User: What surface of the BatC protein from Bacteroides does this minibinder cover? Here are the sequences.

Target: MYISSCKYILSAILLIFTINVAAQKAERDYIRKGNRLFNDSTFVEAEVNYRKALEVNPKSTVSMYNLGNTLSQQQKFKEAMEQYVAASNIEKDKPNKLIFTTIWECFFRRLKIMLKR

Starting binder: SEEEEGKLAVRNFNRRLSRIEEAAGGDKAVRIAATRARQAMEVVARLEKLHREVPPGSEESKLLDELLKILRAHLSKVTQELADAFEAYKKAAQ

The predicted pose of the binder on its target:
């Protein structure tokens, strides 16, 4: 009587596993592409890929930090700060080293340019 | 001076966090929360220093105001998380 139910339960478990593996791969692929574009200073396209990674995994703190860095290079500092704070609120078991370093470098460069005027 | 007052405020904040960490006997959750609060305070203090250096009413001053609002809210949140971690430690130690 319950043999048919076990078959459906096993099939559901395998489907969930397959979906999770595919989602993890998609997230990693978008992050990798974003990283290559970022390293080539193609920041608008890098942003698109990091946002796609966040659509796949909304709690991807790696994607939030990388998106924040990308937004900082575009001088979108408020939006960048929002991403860094969001990542920090998820990673409560780690210090926020990347926020402090990247913001300082980009923000100081921006202020130096502004103060010359 | 405002710079000396800012440095004193950071030192007083860090001293209070150290007292909490010592009272918690090295509890990991309390130690991590204190580290996060210190780092948030350091960033706020750095931006407050920059804010004093830019002309009042400038676009740079307005941008720093916006960033400081976001970061001060974050500092308040991580400071509350430290308080919550310490209360949880005290409860577990009863």
């Amino acid at each position: 009587m319950y043999i048919s139910s076990c078959k459906y339960i096993l099939s559901a478990i395998l489907l969930i596993f397959t979906i999770n593996v595919a989602a993890q791969k998609a997230e990693r692929d978008y992050i990798r592409k974003g990283n290559r574009l970022f390293n080539d200073s193609t920041f608008v396209e890098a942003e698109v890929n990091y946002r796609k990674a966040l659509e796949v995994n909304p709690k991807s703190t790696v994607s939030m930090y990388n998106l924040g860095n990308t937004l900082s290079q575009q001088q979108k500092f408020k939006e960048a700060m929002e991403q860094y704070v969001a990542a920090s609120n998820i990673e409560k078991d780690k210090p926020n080293k990347l926020i402090f370093t990247t913001i300082w470098e980009c923000f100081f460069r921006r202020l130096k340019i502004m103060l010359k005027r | 001076s405002e710079e000396e007052e800012g440095k004193l405020a950071v030192r007083n904040f860090n001293r209070r966090l150290s007292r909490i960490e010592e009272a918690a006997g090295g509890d990991k959750a309390v130690r991590i929360a204190a580290t996060r609060a210190r780092q948030a305070m350091e960033v706020v203090a750095r931006l407050e220093k920059l804010h004093r250096e830019v002309p009042p009413g400038s676009e740079e001053s307005k941008l720093l105001d916006e960033l400081l609002k976001i970061l001060r809210a974050h500092l308040s949140k991580v400071t509350q998380e430290l308080a919550d971690a310490f209360e949880a430690y005290k409860k577990a130690a009863q």

Reply: The binder's second and third helices cover a largely hydrophobic, helical surface that includes the target's Phe77, Met81, Phe100, Trp104 and Leu111, and reach a loop around its Lys92 and Pro95. All structures and binding effects here are computed estimates, untested by experiment.

User: In the first round, do glycine 6 to serine, serine 18 to aspartate and valine 43 to isoleucine make the binder stickier?

Reply: Yes, much stickier, by prediction. Binder positions 6 and 18, in the first helix, make no steady target contact. In the second, Val43 touches only the target's Phe100, whereas the larger Ile43 also reaches Trp104 and Phe108. Filling that aromatic patch plausibly helps, though no swap is tested alone. All three enter the running best.

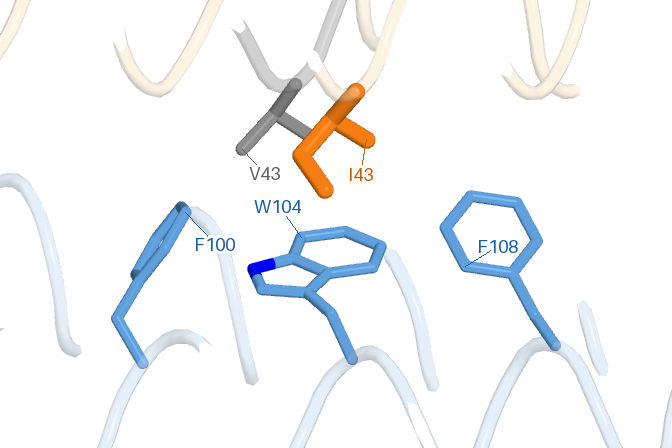
Valine 43 to isoleucine beside the target's Phe100, Trp104 and Phe108, with the old side chain gray, the new orange and target residues blue. Here and below, any dashes link polar atoms that lie close in one sampled model; a bond that most other predictions lack is treated as absent in the text.

User: What's the binding verdict on arginine 19 to glutamate?

Reply: Unfavorable: much weaker predicted binding, with no reliable pose. The binder's Arg19 has no steady target contact, so the interface doesn't explain this.

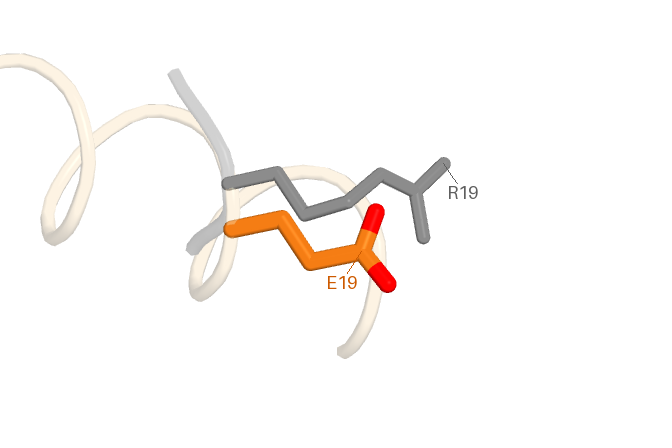
Arginine 19 to glutamate, with no target residue close enough to draw.

User: Do leucine 47 to methionine, histidine 74 to tryptophan and lysine 77 to tyrosine loosen the binder's hold?

Reply: Yes, the predicted hold is greatly reduced. Beforehand, the binder's Leu47 rests on the target's Phe108, while in the third helix its His74 touches Val85 and hydrogen-bonds to Ser88, and its Lys77 grazes Asn89. The variant's placement is uncertain, and no single swap can be blamed.

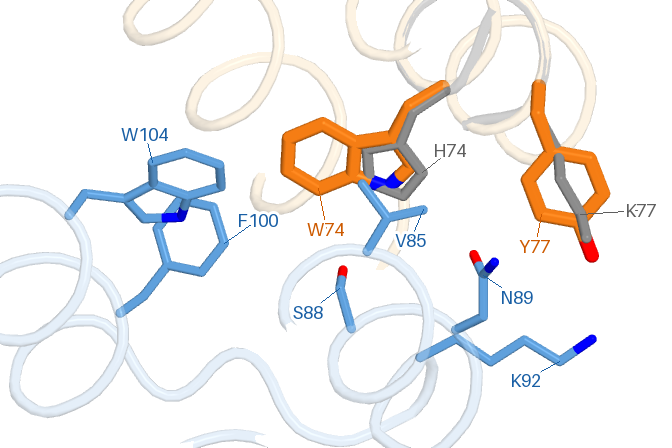
Histidine 74 to tryptophan and lysine 77 to tyrosine, overlaid on the earlier pose near the target's Val85, Ser88 and Asn89.

User: Do isoleucine 43 to leucine, glutamate 60 to aspartate and lysine 77 to tyrosine improve on the running best?

Reply: No, they're a big predicted step backward. The binder's Leu43 keeps the target's Trp104 and Phe108 but loses Phe100, so branching may matter. Its Asp60 still touches the target's Leu115, and its Tyr77 settles against Asn89. Their separate effects are unknown.

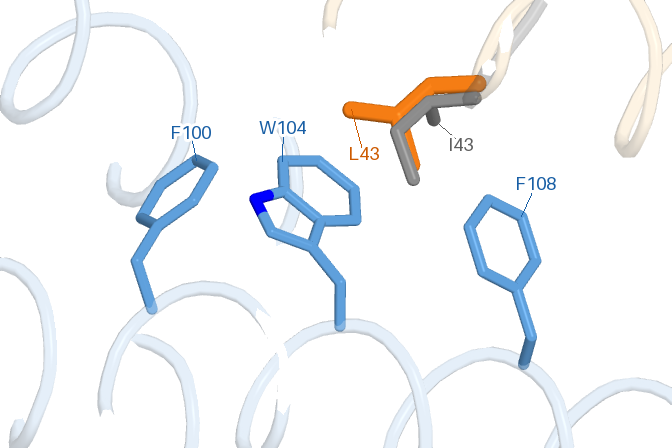
Isoleucine 43 to leucine beside the target's Phe100, Trp104 and Phe108.

User: Isoleucine 32 to valine, leucine 47 to phenylalanine and leucine 63 to tyrosine: keep or toss?

Reply: Toss; predicted binding worsens sharply. The binder's Ile32 lies against the target's Asp93 and Pro95, its Leu47 against Phe108, and its Leu63 brushes Phe77, Lys78, Leu111 and Met114. Two new rings might crowd the interface, but no dependable pose emerges.

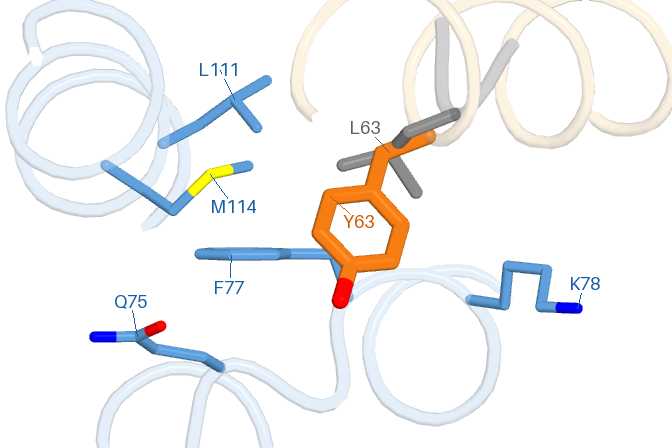
Leucine 63 to tyrosine, overlaid on the earlier pose near the target's Phe77, Lys78, Leu111 and Met114.

User: Should isoleucine 32 to glutamine count as a gain of binding?

Reply: No, it's predicted to lose a great deal. The binder's Gln32 gives up the target's Pro95 and only skims Asp93, suggesting that a close fit against this loop matters.

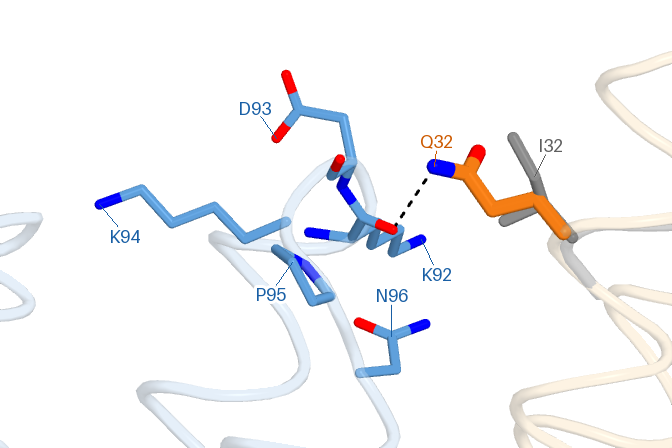
Isoleucine 32 to glutamine beside the target's Asp93 and Pro95.

User: Does arginine 46 to asparagine make the binder stickier?

Reply: No, far less sticky in the model, with no trustworthy pose. The binder's Arg46 forms a salt bridge with the target's Glu105 and leans on Phe108. Short, neutral asparagine probably can do neither.

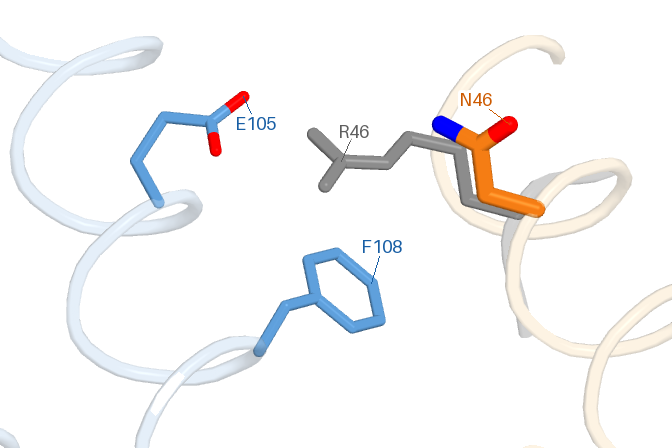
Arginine 46 to asparagine, overlaid on the earlier pose near the target's Glu105 and Phe108.

User: What's the verdict on arginine 36 to glutamine?

Reply: Unfavorable: much weaker computed binding, and an unsettled pose. The binder's Arg36 hydrogen-bonds to both backbone and side chain of the target's Ser88 and lies along Lys92. Glutamine can donate hydrogen bonds too, but may lack the reach.

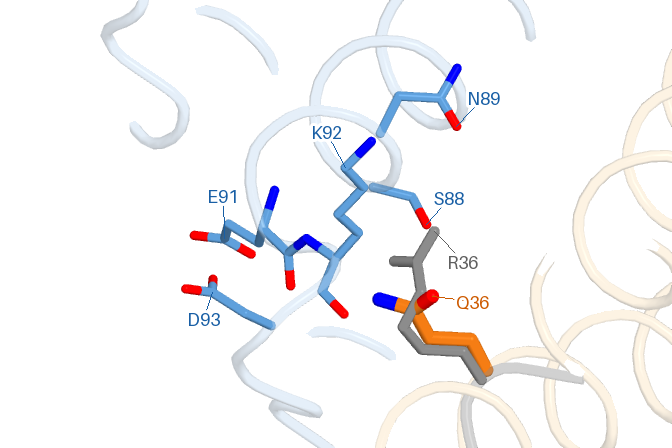
Arginine 36 to glutamine, overlaid on the earlier pose near the target's Ser88 and Lys92.

User: Does isoleucine 70 to aspartate reduce the hold?

Reply: Yes, the predicted hold drops steeply, leaving no convincing pose. The binder's Ile70 sits against the target's Met81, a greasy neighbor likely to suit a charged group poorly.

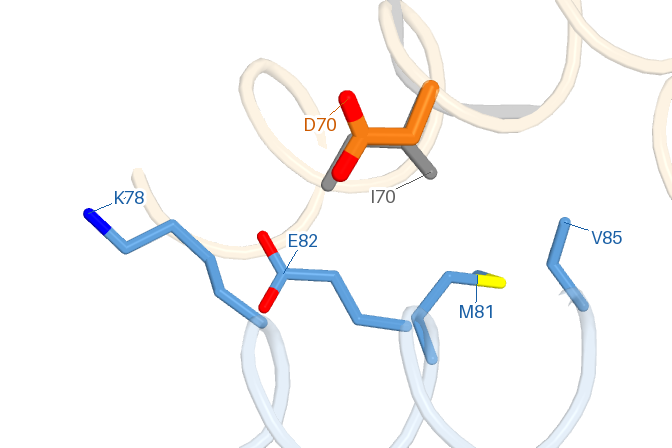
Isoleucine 70 to aspartate, overlaid on the earlier pose near the target's Met81 and Glu82.

User: Is glutamate 81 to proline an improvement over the running best?

Reply: No, it's a large predicted setback. The binder's Glu81 only grazes the target's Lys92, and proline makes no steady contact. The binder's Gln39 also loses the target's Phe100. Proline may distort the third helix.

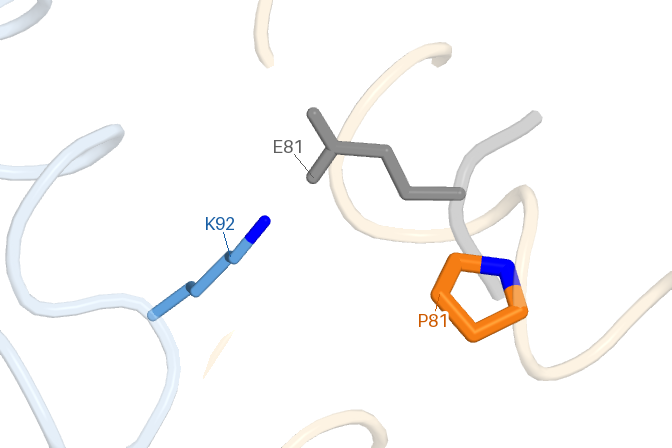
Glutamate 81 to proline near the target's Lys92.

User: Keep or toss arginine 46 to tryptophan, leucine 50 to aspartate and leucine 67 to tyrosine?

Reply: Toss; modeled binding is far worse, with no clear pose. The salt bridge to the target's Glu105 becomes impossible. The binder's Leu50, against the target's Phe108 and Lys112, turns charged, and its Leu67, nestled among Phe77, Lys78, Met81 and Leu111, grows bulkier. Any of these could hurt.

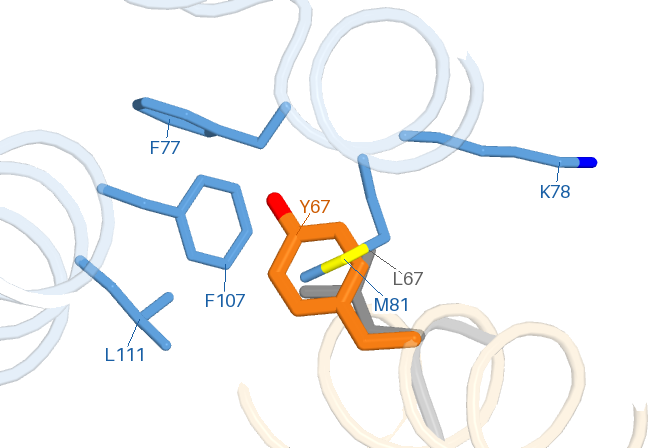
Leucine 67 to tyrosine among the target's Phe77, Lys78, Met81 and Leu111.

User: Is glutamate 81 to arginine a gain-of-binding swap?

Reply: No, it loses heavily in the prediction, and its placement is doubtful. Repulsion from the target's Lys92 is possible, though the faint original contact hardly explains so large a loss.

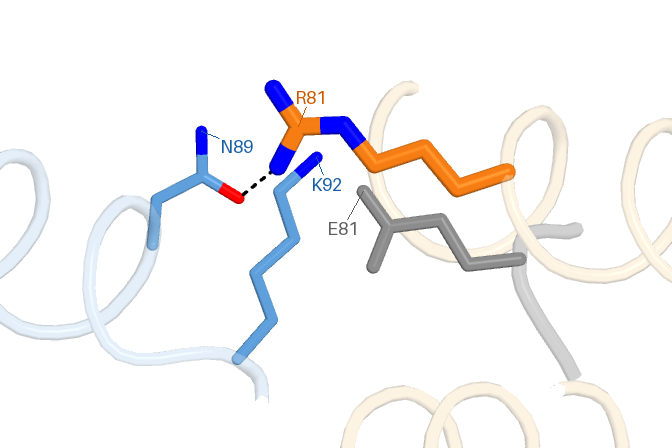
Glutamate 81 to arginine near the target's Asn89 and Lys92.

User: Is the binder stickier with arginine 36 to valine?

Reply: No, it's expected to be much less sticky, and no firm pose appears. Valine's side chain cannot hydrogen-bond to the target's Ser88. As with glutamine, losing arginine's long polar reach seems costly.

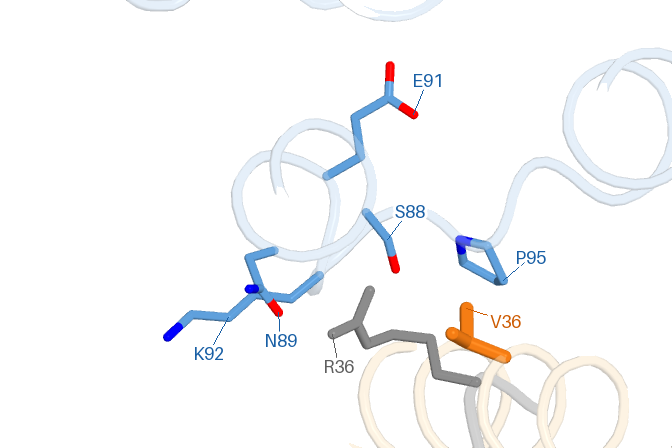
Arginine 36 to valine, overlaid on the earlier pose near the target's Ser88 and Lys92.

User: What's the verdict on arginine 36 to phenylalanine, leucine 47 to methionine and glutamate 60 to arginine?

Reply: Unfavorable: far weaker predicted binding. The binder's Phe36 trades the target's Ser88 and Lys92 for Phe100. Its Met47 keeps the target's Phe108, and its Arg60 adds hydrogen bonds to the backbone of Leu115 and Arg117. Given the earlier rounds, position 36 is the likeliest cause.

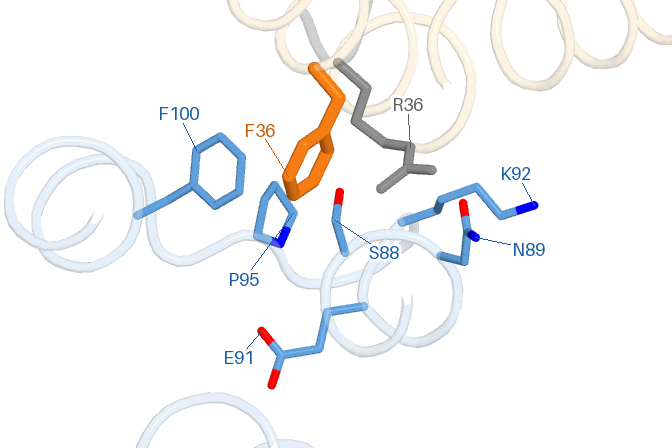
Arginine 36 to phenylalanine near the target's Ser88, Lys92 and Phe100.

User: Does glutamate 60 to lysine weaken the hold?

Reply: No, the predicted hold becomes firmer. The binder's Lys60 keeps glutamate's contact with the target's Leu115 and adds hydrogen bonds to the backbone of Leu115 and Arg117. Its positive tip probably suits exposed carbonyls at this helix end. Arginine makes the same bonds, so its companion swaps may have masked a benefit. Lys60 joins the running best.

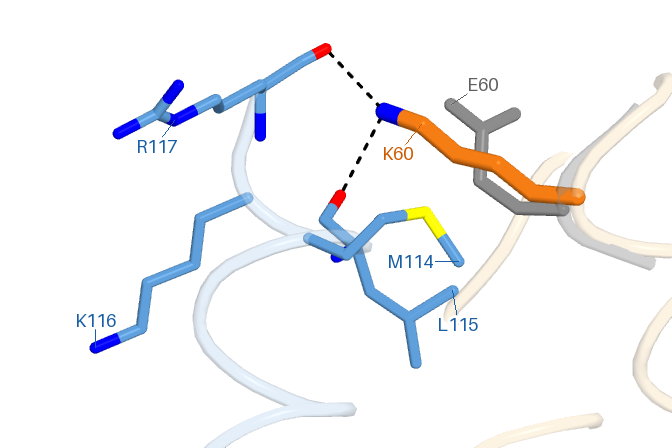
Glutamate 60 to lysine beside the target's Leu115 and Arg117.

User: Do leucine 47 to isoleucine, leucine 67 to alanine and histidine 74 to aspartate beat the running best?

Reply: No, they're a long step backward in the model. The binder's Ile47 retains the target's Phe108, and its Asp74 keeps Val85 while hydrogen-bonding to Asn89. But its Ala67 touches only the target's Met81, losing Phe77, Lys78 and Leu111. That gap may contribute, though it isn't tested alone.

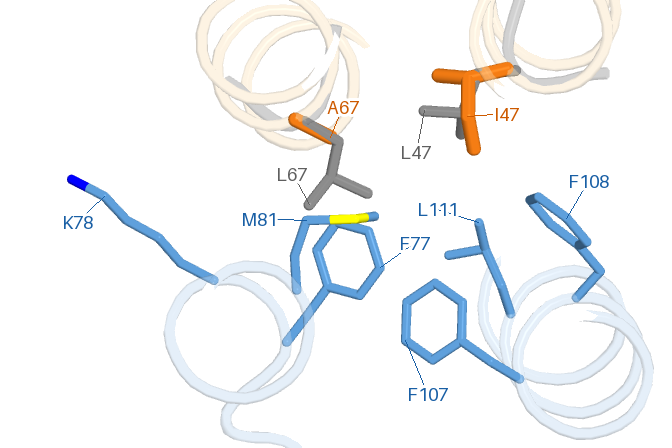
Leucine 67 to alanine and leucine 47 to isoleucine near the target's Phe77, Met81, Phe108 and Leu111.

User: Isoleucine 32 to asparagine, glutamine 39 to methionine and glutamate 66 to aspartate: keep or toss?

Reply: Either; predicted binding is about the same, so the running best stands. Unlike glutamine, the binder's Asn32 preserves contact with the target's Asp93 and Pro95, and it hydrogen-bonds to Asp93's backbone. Its Met39 adds the target's Pro95 and Lys97 to Phe100, while its Asp66 loses a faint touch on Lys78. Gains and losses could be canceling.

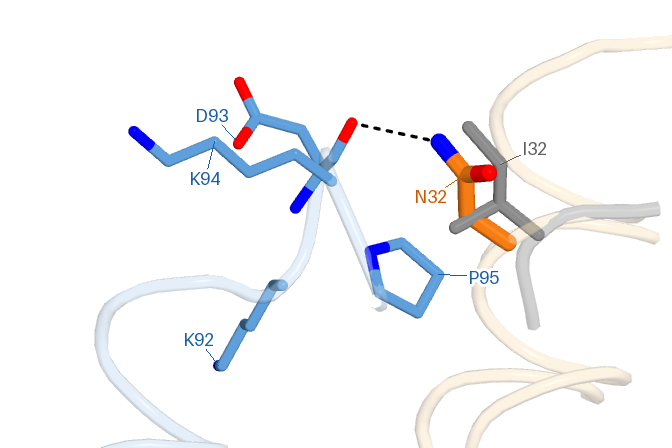
Isoleucine 32 to asparagine beside the target's Asp93 and Pro95.

User: Does leucine 64 to phenylalanine gain binding?

Reply: No, it's predicted to be neutral, and the binder's Leu64 stays. Both side chains rest on the target's Leu111 and Leu115, so the ring seems to fit without adding much.

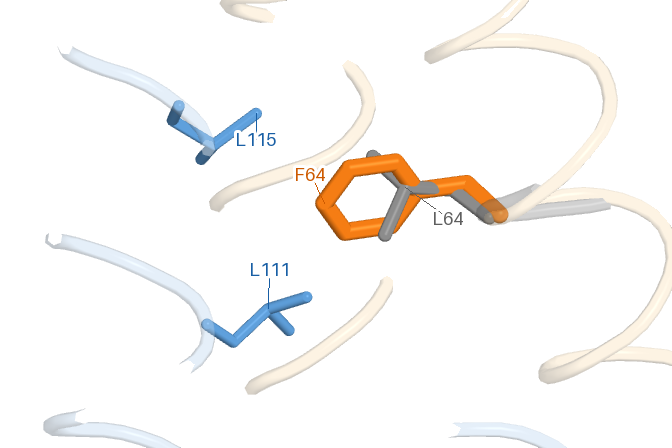
Leucine 64 to phenylalanine beside the target's Leu111 and Leu115.

User: Which design comes out best?

Reply: The one carrying Ser6, Asp18, Ile43 and Lys60, predicted to bind far better than the start, with a confidently modeled interface.

Final binder: SEEEESKLAVRNFNRRLDRIEEAAGGDKAVRIAATRARQAMEIVARLEKLHREVPPGSEKSKLLDELLKILRAHLSKVTQELADAFEAYKKAAQ

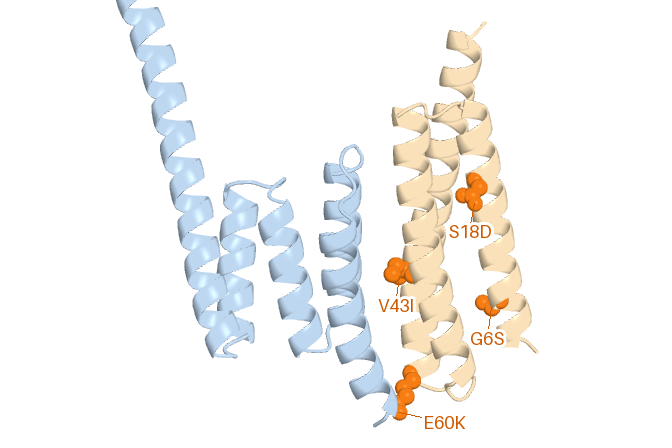
The final complex, with the target pale blue, the binder pale orange and changed side chains as orange spheres.

User: So what does this target want from a binder?

Reply: The predictions favor a hydrophobic center with polar anchors. That means the binder's Ile43 on the target's Phe100, Trp104 and Phe108, its leucines 47, 50, 64 and 67 along the nonpolar surface, and its Ile70 against Met81. Several of these preferences rest on combined swaps.

For anchors, they favor the binder's Arg36 at the target's Ser88, its Arg46 at Glu105, and its Lys60 at the backbone of Leu115 and Arg117. Binder position 32 seems to need a snug fit against the target's Asp93 and Pro95, but not necessarily a hydrophobic one.

They disfavor replacing the binder's Arg36 or Arg46, putting charge at its position 70, and probably shrinking its Leu67. Glutamate at binder position 19, and proline or arginine at 81, are also best avoided, despite little or no direct contact there.